# Changing a minibinder against the iron import protein FbpC

The target was FbpC from Bacteroidota, the ATP-binding protein of an Fe(3+) import system.

Target sequence, possibly a single domain: MKIKLQHLKPTYMSGDEIPSSDIYLQPEVTFEQGQCYLIRAQSGQGKTSLLNFIYGASFSYDGKITYNEVFNKKEVLRYRIDKLSYVYQDLRLFPTLTAFENIILKNKLTLYKTEAQINSLIERVGLSHKRDTLVQTLSLGQRQRIALLRALCQPFELLLLDEPFSHLDDSNTTILREIIGEELQVRNASLLLTSLEDNNFFHYNKKLNLGFRN

Starting minibinder, 66 residues: VNFLENVDFSEEEREVIKIIRKTVRRIFRRRFEESGEEISEEELEERVDRATEEVLAEFVPNFLRF

This is the structural model for those sequences.
């Protein structure tokens, strides 16, 4: 899936508030299939808004977004089932469901993974003992791991990650990077990762700054 | 309870809603059986409807706006 942004701007931002962006108000920005992109931004520069626009969680923007040269609002909402997967910064797990129940609900929509594959992933991230634990009792780092696994339990051509490792130690970050890297490769999928800071979690084909200075 | 009847869904959308609703019902029945809590079928379906709507709003939010 090729994503193209043309003169994109959140409606809540005036043009004067976006003095320099590699993305907002640009004539054209393209995200190619099978490529990984880092998008750096400070809080309040619209990084979460950008991912929400691409995912179809919000349409409060000026300009255009196209998906393989086409925009259709109903098709974008269908893409969330089998073409676009997104881990929000606030994760949006169901707190009264277990770790496994959060994942299996997502997986039931497409049956993309087997239950054995899901249990193997839960074990790889060190959470077998928390499989049947309610999400509301998990730590933020445990929730972050479950949300990342849930996002892998559908087909996708593009994975959207909003600060995905912010509550993980180095060892868990390494495990998740390996899992996600494997999943991106077998799908030939693209990655958009938003972050406050530069990083080398993945081999990024391009690094973009959403808003700043110099 | 009746959100499926109040919205003009495509066949594809109806199948997604049906899968989620069935899965949510199965989760709730297991929990009530394990806890020993008695629940009427009407109360169970109301809880299933609310939880299904929350899941749909998160996974496929604009299904509920059509």
């Amino acid at each position: 899936m090729k994503i193209k942004l043309q003169h994109l701007k959140p409606t809540y931002m005036s043009g004067d508030e976006i003095p320099s962006s590699d993305i907002y108000l640009q004539p054209e920005v393209t995200f190619e299939q099978g490529q990984c992109y880092l998008i750096r931004a400070q809080s309040g520069q619209g990084k979460t808004s950008l991912l929400n626009f691409i995912y179809g969680a919000s349409f409060s923007y000026d300009g255009k977004i196209t998906y393989n040269e086409v925009f259709n609002k109903k098709e974008v909402l269908r893409y969330r089932i089998d073409k676009l997967s997104y881990v929000y910064q606030d994760l949006r797990l169901f707190p009264t469901l277990t770790a496994f129940e959060n994942i299996i609900l997502k997986n039931k929509l497409t049956l993309y993974k087997t239950e054995a594959q899901i249990n193997s992933l839960i074990e790889r991230v060190g959470l077998s003992h928390k499989r049947d634990t309610l999400v509301q009792t998990l730590s933020l780092g445990q929730r972050q791991r479950i949300a990342l696994l849930r996002a892998l339990c559908q087909p996708f051509e593009l994975l959207l990650l909003d600060e995905p490792f912010s509550h993980l130690d180095d060892s868990n970050t390494t495990i998740l990077r390996e899992i996600i890297g494997e999943e991106l490769q077998v799908r030939n999928a693209s990655l958009l990762l938003t972050s406050l800071e530069d990083n080398n979690f993945f081999h990024y084909n391009k690094k973009l700054n959403l808003g700043f200075r110099n | 309870v009746n959100f499926l009847e109040n919205v003009d869904f495509s066949e594809e959308e109806r199948e997604v809603i049906k899968i989620i609703r069935k899965t949510v019902r199965r989760i709730f029945r297991r929990r009530f059986e394990e806890s020993g809590e008695e629940i009427s079928e009407e109360e169970l379906e109301e809880r299933v409807d609310r939880a299904t709507e929350e899941v749909l709003a998160e996974f496929v939010p604009n299904f509920l706006r059509f």

The site on the target combined helices and loops, with hydrophobic residues such as F94, L97, L105 and L109 among charged ones such as R78, R80, R92 and E101. The binder met it with two helices. All structures and binding changes described here were predicted by computation, and none was observed experimentally. Each mutant was made from, and compared with, the working design, meaning the best design up to that point.

## Mutant 1: E54→K/E58→K/F66→R

The changes E54→K/E58→K/F66→R were strongly disfavored by the calculation. In binder helix 2, E58 had formed a salt bridge with target R92 and rested against F94, while E54 had only grazed F94. The terminal F66 had lacked a steady partner. The mutant could not be placed reliably. Added positive charge may have been repelled by the site's arginines, but no single change could be blamed.

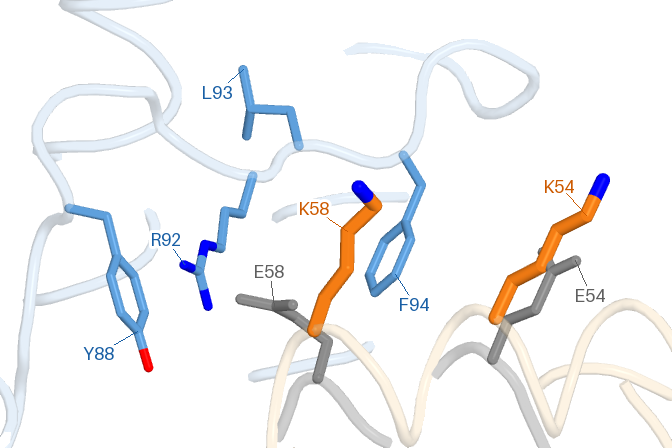
E58→K and E54→K are shown with old side chains in gray, new ones in orange, and target Y88, R92, L93 and F94 in blue. In every panel, a dashed line is a polar contact in that particular model; the description keeps to bonds found in a majority of the models.

## Mutant 2: E12→A

With E12→A, the binder ranked about level with the working design, which was retained. Alanine removed the salt bridge between helix 1 and target R78, while binder I19 gained contact with target L109 and binder T23 with target K108. Either the bridge contributed little, as is common for exposed ion pairs, or the new packing offset its loss.

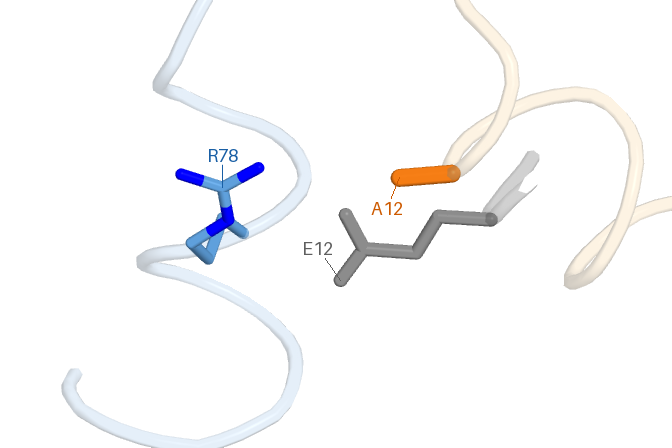
E12→A is shown beside target R78.

## Mutant 3: P61→L

P61→L was predicted to stabilize the complex greatly and entered the working design. The proline in helix 2 had leaned on target R80, yet the leucine had no steady target contact. The binder shifted: its F28 reached target L97, and its N62 formed hydrogen bonds with target Y88 and R92. Binder E58 lost its salt bridge to R92, and binder R31 its contact with L97. Because proline cannot donate a backbone hydrogen bond, its removal may have let the helix settle more favorably.

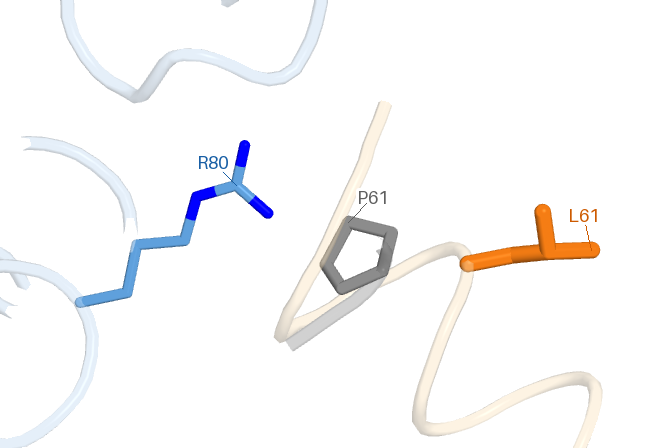
P61→L is shown beside target R80.

## Mutant 4: R31→Q/A51→L/F59→Y

The combination R31→Q/A51→L/F59→Y ranked far lower. In helix 1, R31 had hydrogen-bonded to the backbone of target T96 and formed a salt bridge with E101; glutamine offered only a hydrogen bond to E101. In helix 2, L51 reached target F94 and L97, and Y59 added contact with target K106 and a hydrogen bond to R150. However, the binder moved, and its V16, I20 and F28 lost packing. The losses along helix 1 plausibly outweighed the gains.

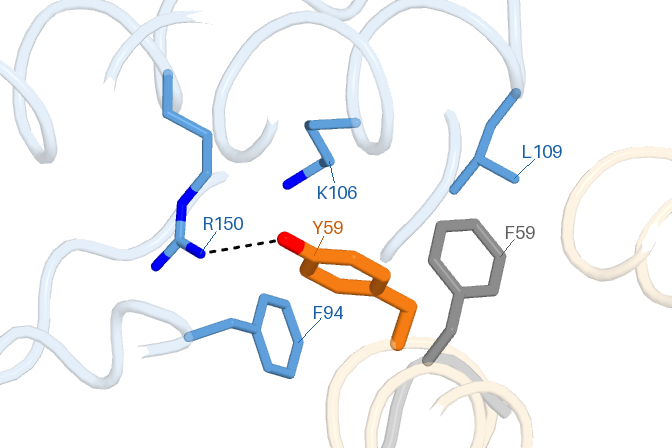
F59→Y is shown with target F94, K106, L109 and R150, with the old binder laid onto the new pose.

## Mutant 5: V16→M/F63→D/L64→Y

A large destabilization was predicted for V16→M/F63→D/L64→Y. Methionine in helix 1 kept contact with target L109 and added I81. In helix 2, F63 had lain against target F94 and R150, and L64 had made a backbone hydrogen bond with target R80; neither replacement held a steady contact in the shifted complex. Exchanging an aromatic ring for a small, charged side chain was a likely cost, although it was not tested alone.

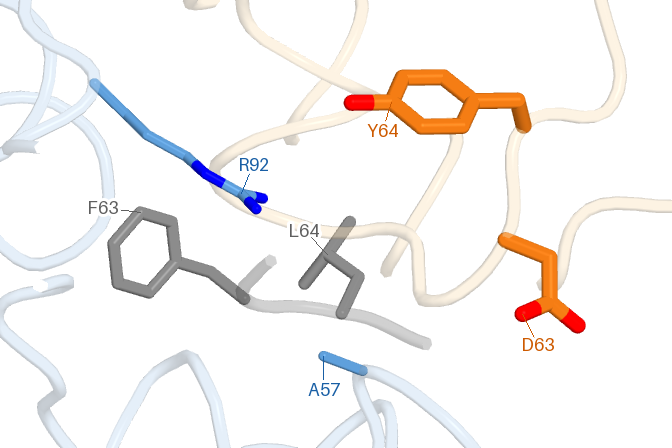
F63→D and L64→Y are shown with target A57 and R92, with the old binder laid onto the new pose.

## Mutant 6: R31→I/N62→E/F66→N

The calculation heavily disfavored R31→I/N62→E/F66→N and gave no dependable arrangement of the complex. An isoleucine side chain could not reproduce the polar bonds from binder R31 to target T96 and E101. Glutamate replaced the helix 2 asparagine that had bonded with target Y88 and R92. Binder F66 had only brushed target G56, A57, S58 and R80, so the other changes seemed likelier causes.

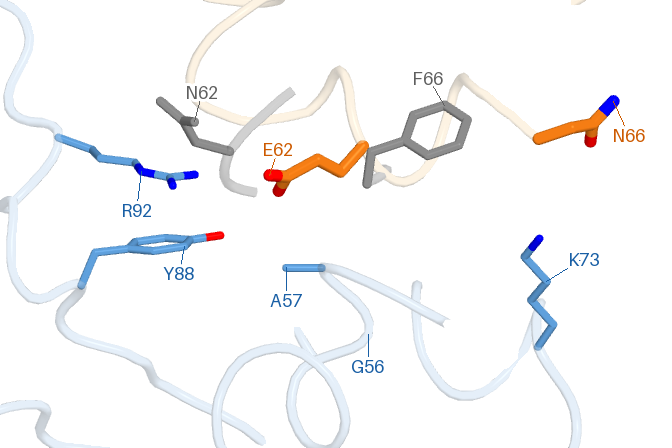
N62→E and F66→N are shown with target G56, A57, K73, Y88 and R92, with the mutant laid onto the earlier pose.

## Mutant 7: E34→R

E34→R left the ranking essentially unchanged and was not kept. Neither side chain at this helix 1 position engaged the target steadily, which probably explained why even a charge reversal was tolerated.

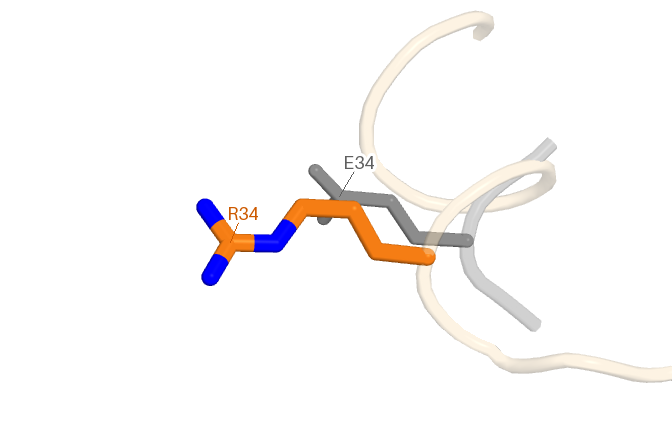
E34→R is shown, with no target residue near enough to draw.

## Mutant 8: I20→T/F59→Y/L64→P

Together, I20→T/F59→Y/L64→P were predicted to destabilize the complex severely. In helix 1, I20 had nestled against target L105 and L109, whereas the smaller, polar threonine scarcely reached L109. Proline lost the backbone hydrogen bond from position 64 to target R80 and may have distorted helix 2. As the binder shifted, its Y59 lay against target Y88, F94 and R150, while its V24 and F28 lost hydrophobic contacts. The individual effects could not be separated.

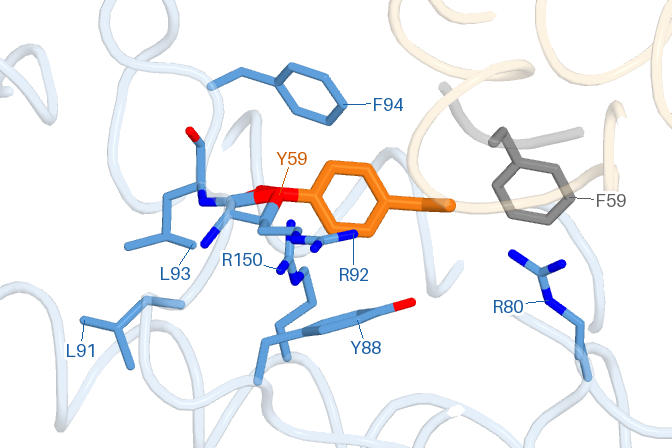
F59→Y is shown with target residues including Y88, F94 and R150, with the old binder laid onto the new pose.

## Mutant 9: I20→T/R31→Q/L64→P

I20→T/R31→Q/L64→P ranked far below the working design. T20 again made only glancing contact with target L109, P64 lacked the bond to target R80, and Q31 merely skimmed target T96, L97 and E101. Binder I27 and V55 reached target L105 in the altered pose, apparently without compensating. Since F59 was intact, a design carrying T20 and P64 could fare poorly without the tyrosine of mutant 8.

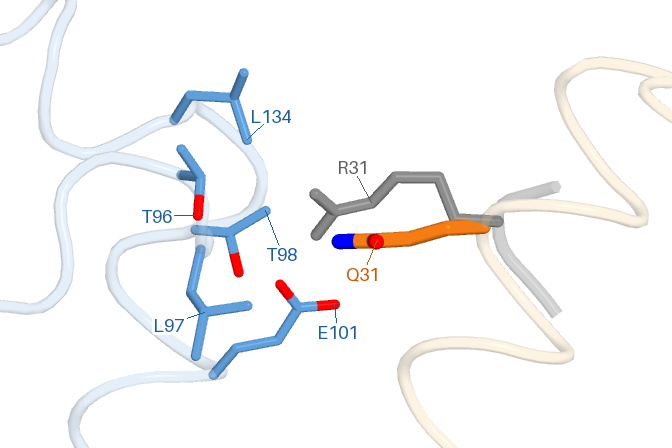
R31→Q is shown with target T96, L97, T98, E101 and L134.

## Mutant 10: E54→Q

The calculation was indifferent to E54→Q, so the working design stood. Neither glutamate nor its neutral amide counterpart made a lasting target contact from this helix 2 position, suggesting that its negative charge was dispensable.

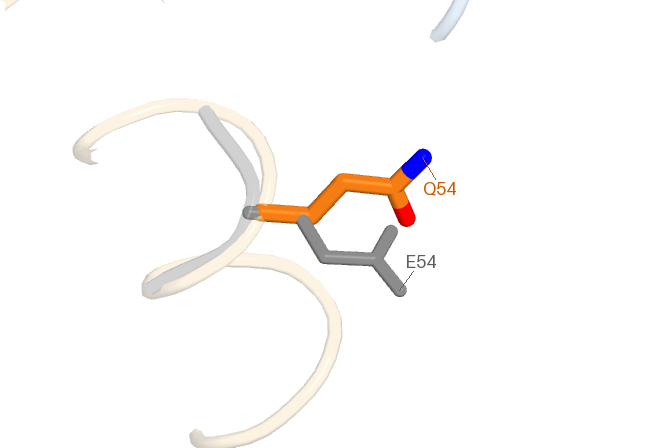
E54→Q is shown, with no target residue within drawing range.

## Mutant 11: N62→G

The single change N62→G was strongly disfavored by the calculation. Asparagine had made a backbone hydrogen bond with target Y88 and had both bonded to and rested against R92. Glycine retained none of this and only grazed target R80. Binder V16, V24 and F28 also lost packing, although I19 and F63 gained some. Both the missing side chain and glycine's weak helix-forming tendency may have contributed.

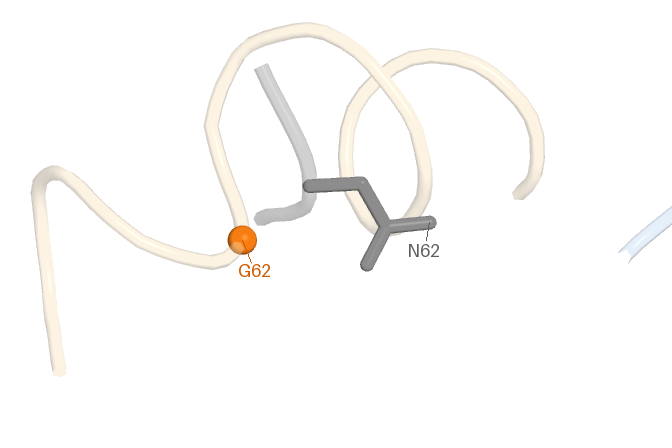
N62→G is shown with the old binder laid onto the new pose and no target residue near enough to draw.

## Mutant 12: E5→D/E12→D/F59→Y

E5→D/E12→D/F59→Y ranked higher, and all three changes joined L61 in the working design. Loop position 5 had no steady target contact before or after. The shorter D12 preserved the salt bridge with target R78 and also packed against it. Y59 stayed on target F94 but left L109, where binder I19 took over from V16. Binder F63 gained contact with target R92, and N62 exchanged its earlier hydrogen bonds for a backbone bond with R92. These rearrangements did not reveal which change was responsible.

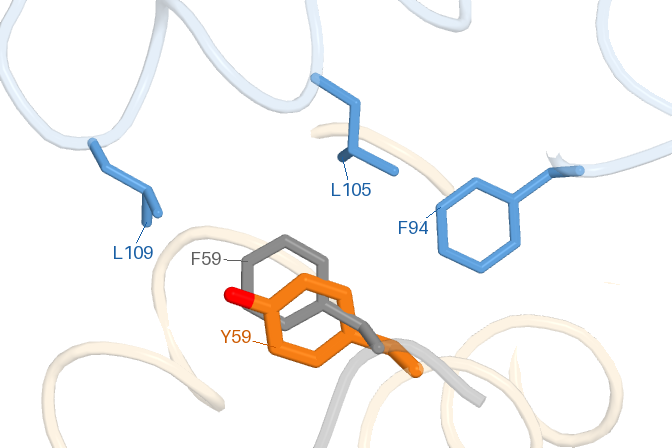
F59→Y is shown with target F94, L105 and L109.

## Mutant 13: V55→A

V55→A was predicted to destabilize the complex greatly. The branched valine in helix 2 had pressed against the ring of target F94, which alanine's methyl group hardly reached. Binder F66 also lost contact with target R80. Alanine generally suits helices, so the penalty more likely came from poorer hydrophobic packing.

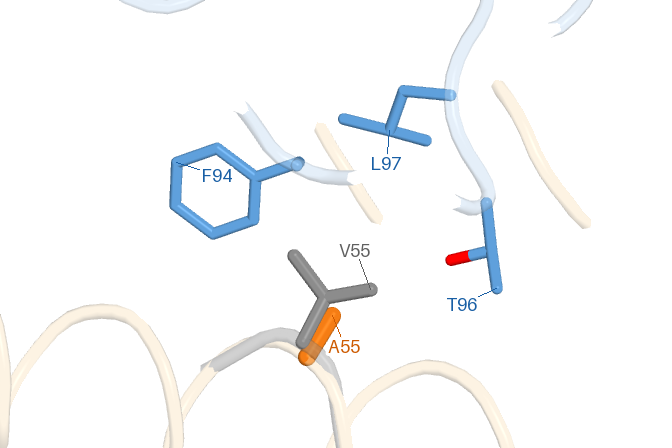
V55→A is shown with target F94, T96 and L97.

## Mutant 14: V16→P

After V16→P, the ranking stayed about the same, and the change was not adopted. Valine had by then made only light contact with target L77, I81 and L109, and proline still brushed L109. There was little packing to lose, and the position, early in helix 1, may have made proline easier to accommodate.

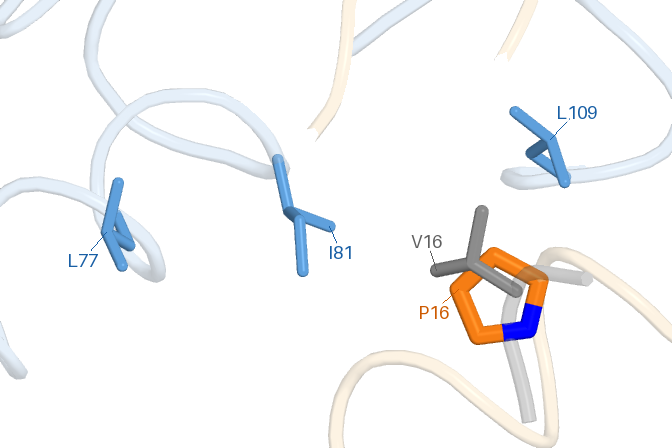
V16→P is shown with target L77, I81 and L109.

## Mutant 15: R31→T

The R31→T mutant ranked far lower, and its position on the target was uncertain. Short, uncharged threonine was ill suited to replace arginine's hydrogen bond to the target T96 backbone and its salt bridge with E101. This change isolated position 31, supporting the inference that losing arginine had also hurt mutants 4, 6 and 9.

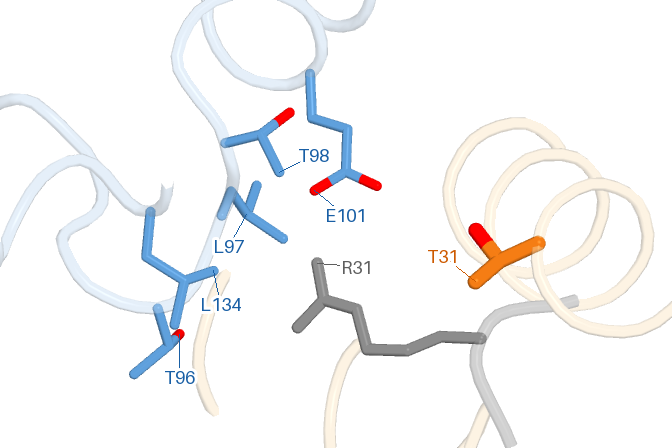
R31→T is shown with target T96, L97, T98, E101 and L134.

## Mutant 16: R31→Q/E53→M/V60→I

R31→Q/E53→M/V60→I was heavily disfavored by the calculation, and no reliable complex emerged. Neither E53 nor V60 in helix 2 had contacted the target steadily. Loss of the R31 interactions with target T96 and E101 was therefore the simplest explanation, though the other changes could have affected the binder's own fold.

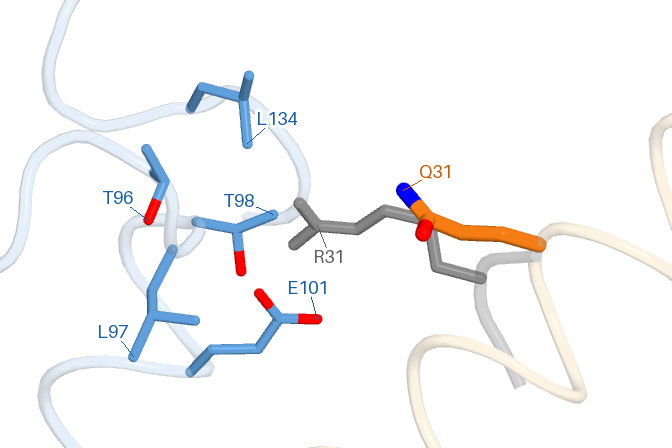
R31→Q is shown with target T96, L97, T98, E101 and L134, with the mutant laid onto the earlier pose.

## Mutant 17: I20→L

I20→L ranked lower than the working design. Leucine contacted target L105 and L109, as isoleucine had, so the local contacts did not explain the result. Its different branching may have altered the fit elsewhere: binder N62 switched its backbone bond from target R92 to Y88, and binder F63 and F66 lost packing against R92 and R80, respectively, while V16 and Y59 gained contacts.

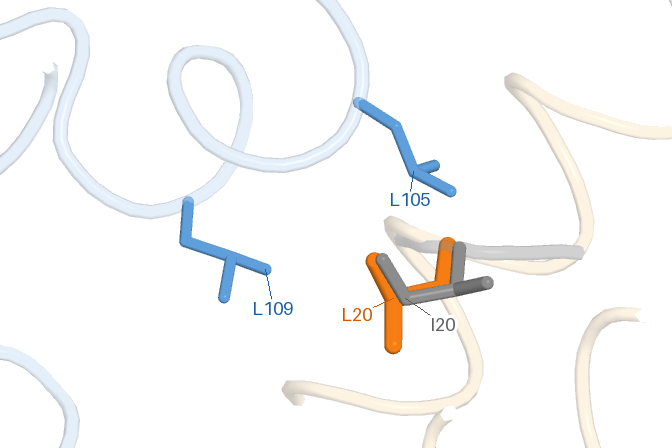
I20→L is shown with target L105 and L109.

## The final design and what the target wanted

The best design was mutant 12, which carried E5→D/E12→D/F59→Y/P61→L. It ranked far higher than the starting binder, and its interface was predicted with confidence.

Final sequence: VNFLDNVDFSEDEREVIKIIRKTVRRIFRRRFEESGEEISEEELEERVDRATEEVLAEYVLNFLRF

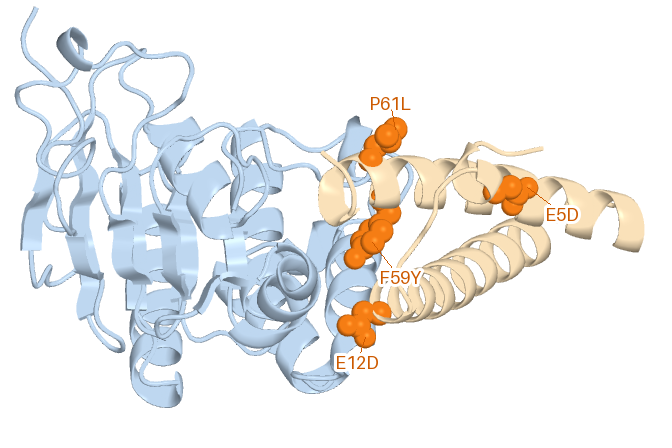
The whole final complex is shown with the target in pale blue, the binder in pale orange, and side chains that differ from the start as orange spheres.

In binder helix 1, the predictions favored a long, positive arginine at position 31, reaching target T96 and E101; every mutant lacking it ranked far lower. Hydrophobic I19, I20, V24 and F28 covered target L97, L105 and L109, with isoleucine preferred over leucine at position 20. An acidic residue at position 12 paired with target R78, although alanine had been tolerated.

In helix 2, the predictions favored surrounding target F94 with valine at position 55 and aromatic rings at 59 and 63, placing asparagine at 62 beside target R92, and using leucine instead of proline at 61. Binder positions 16, 34 and 54 accepted the single changes tried.

The clearest changes to avoid, by these calculations, were those shortening binder R31, V55 or N62. Lysine at 58, threonine at 20, aspartate at 63 and proline or tyrosine at 64 were also suspect, but were disfavored only in combinations, having never been tested alone.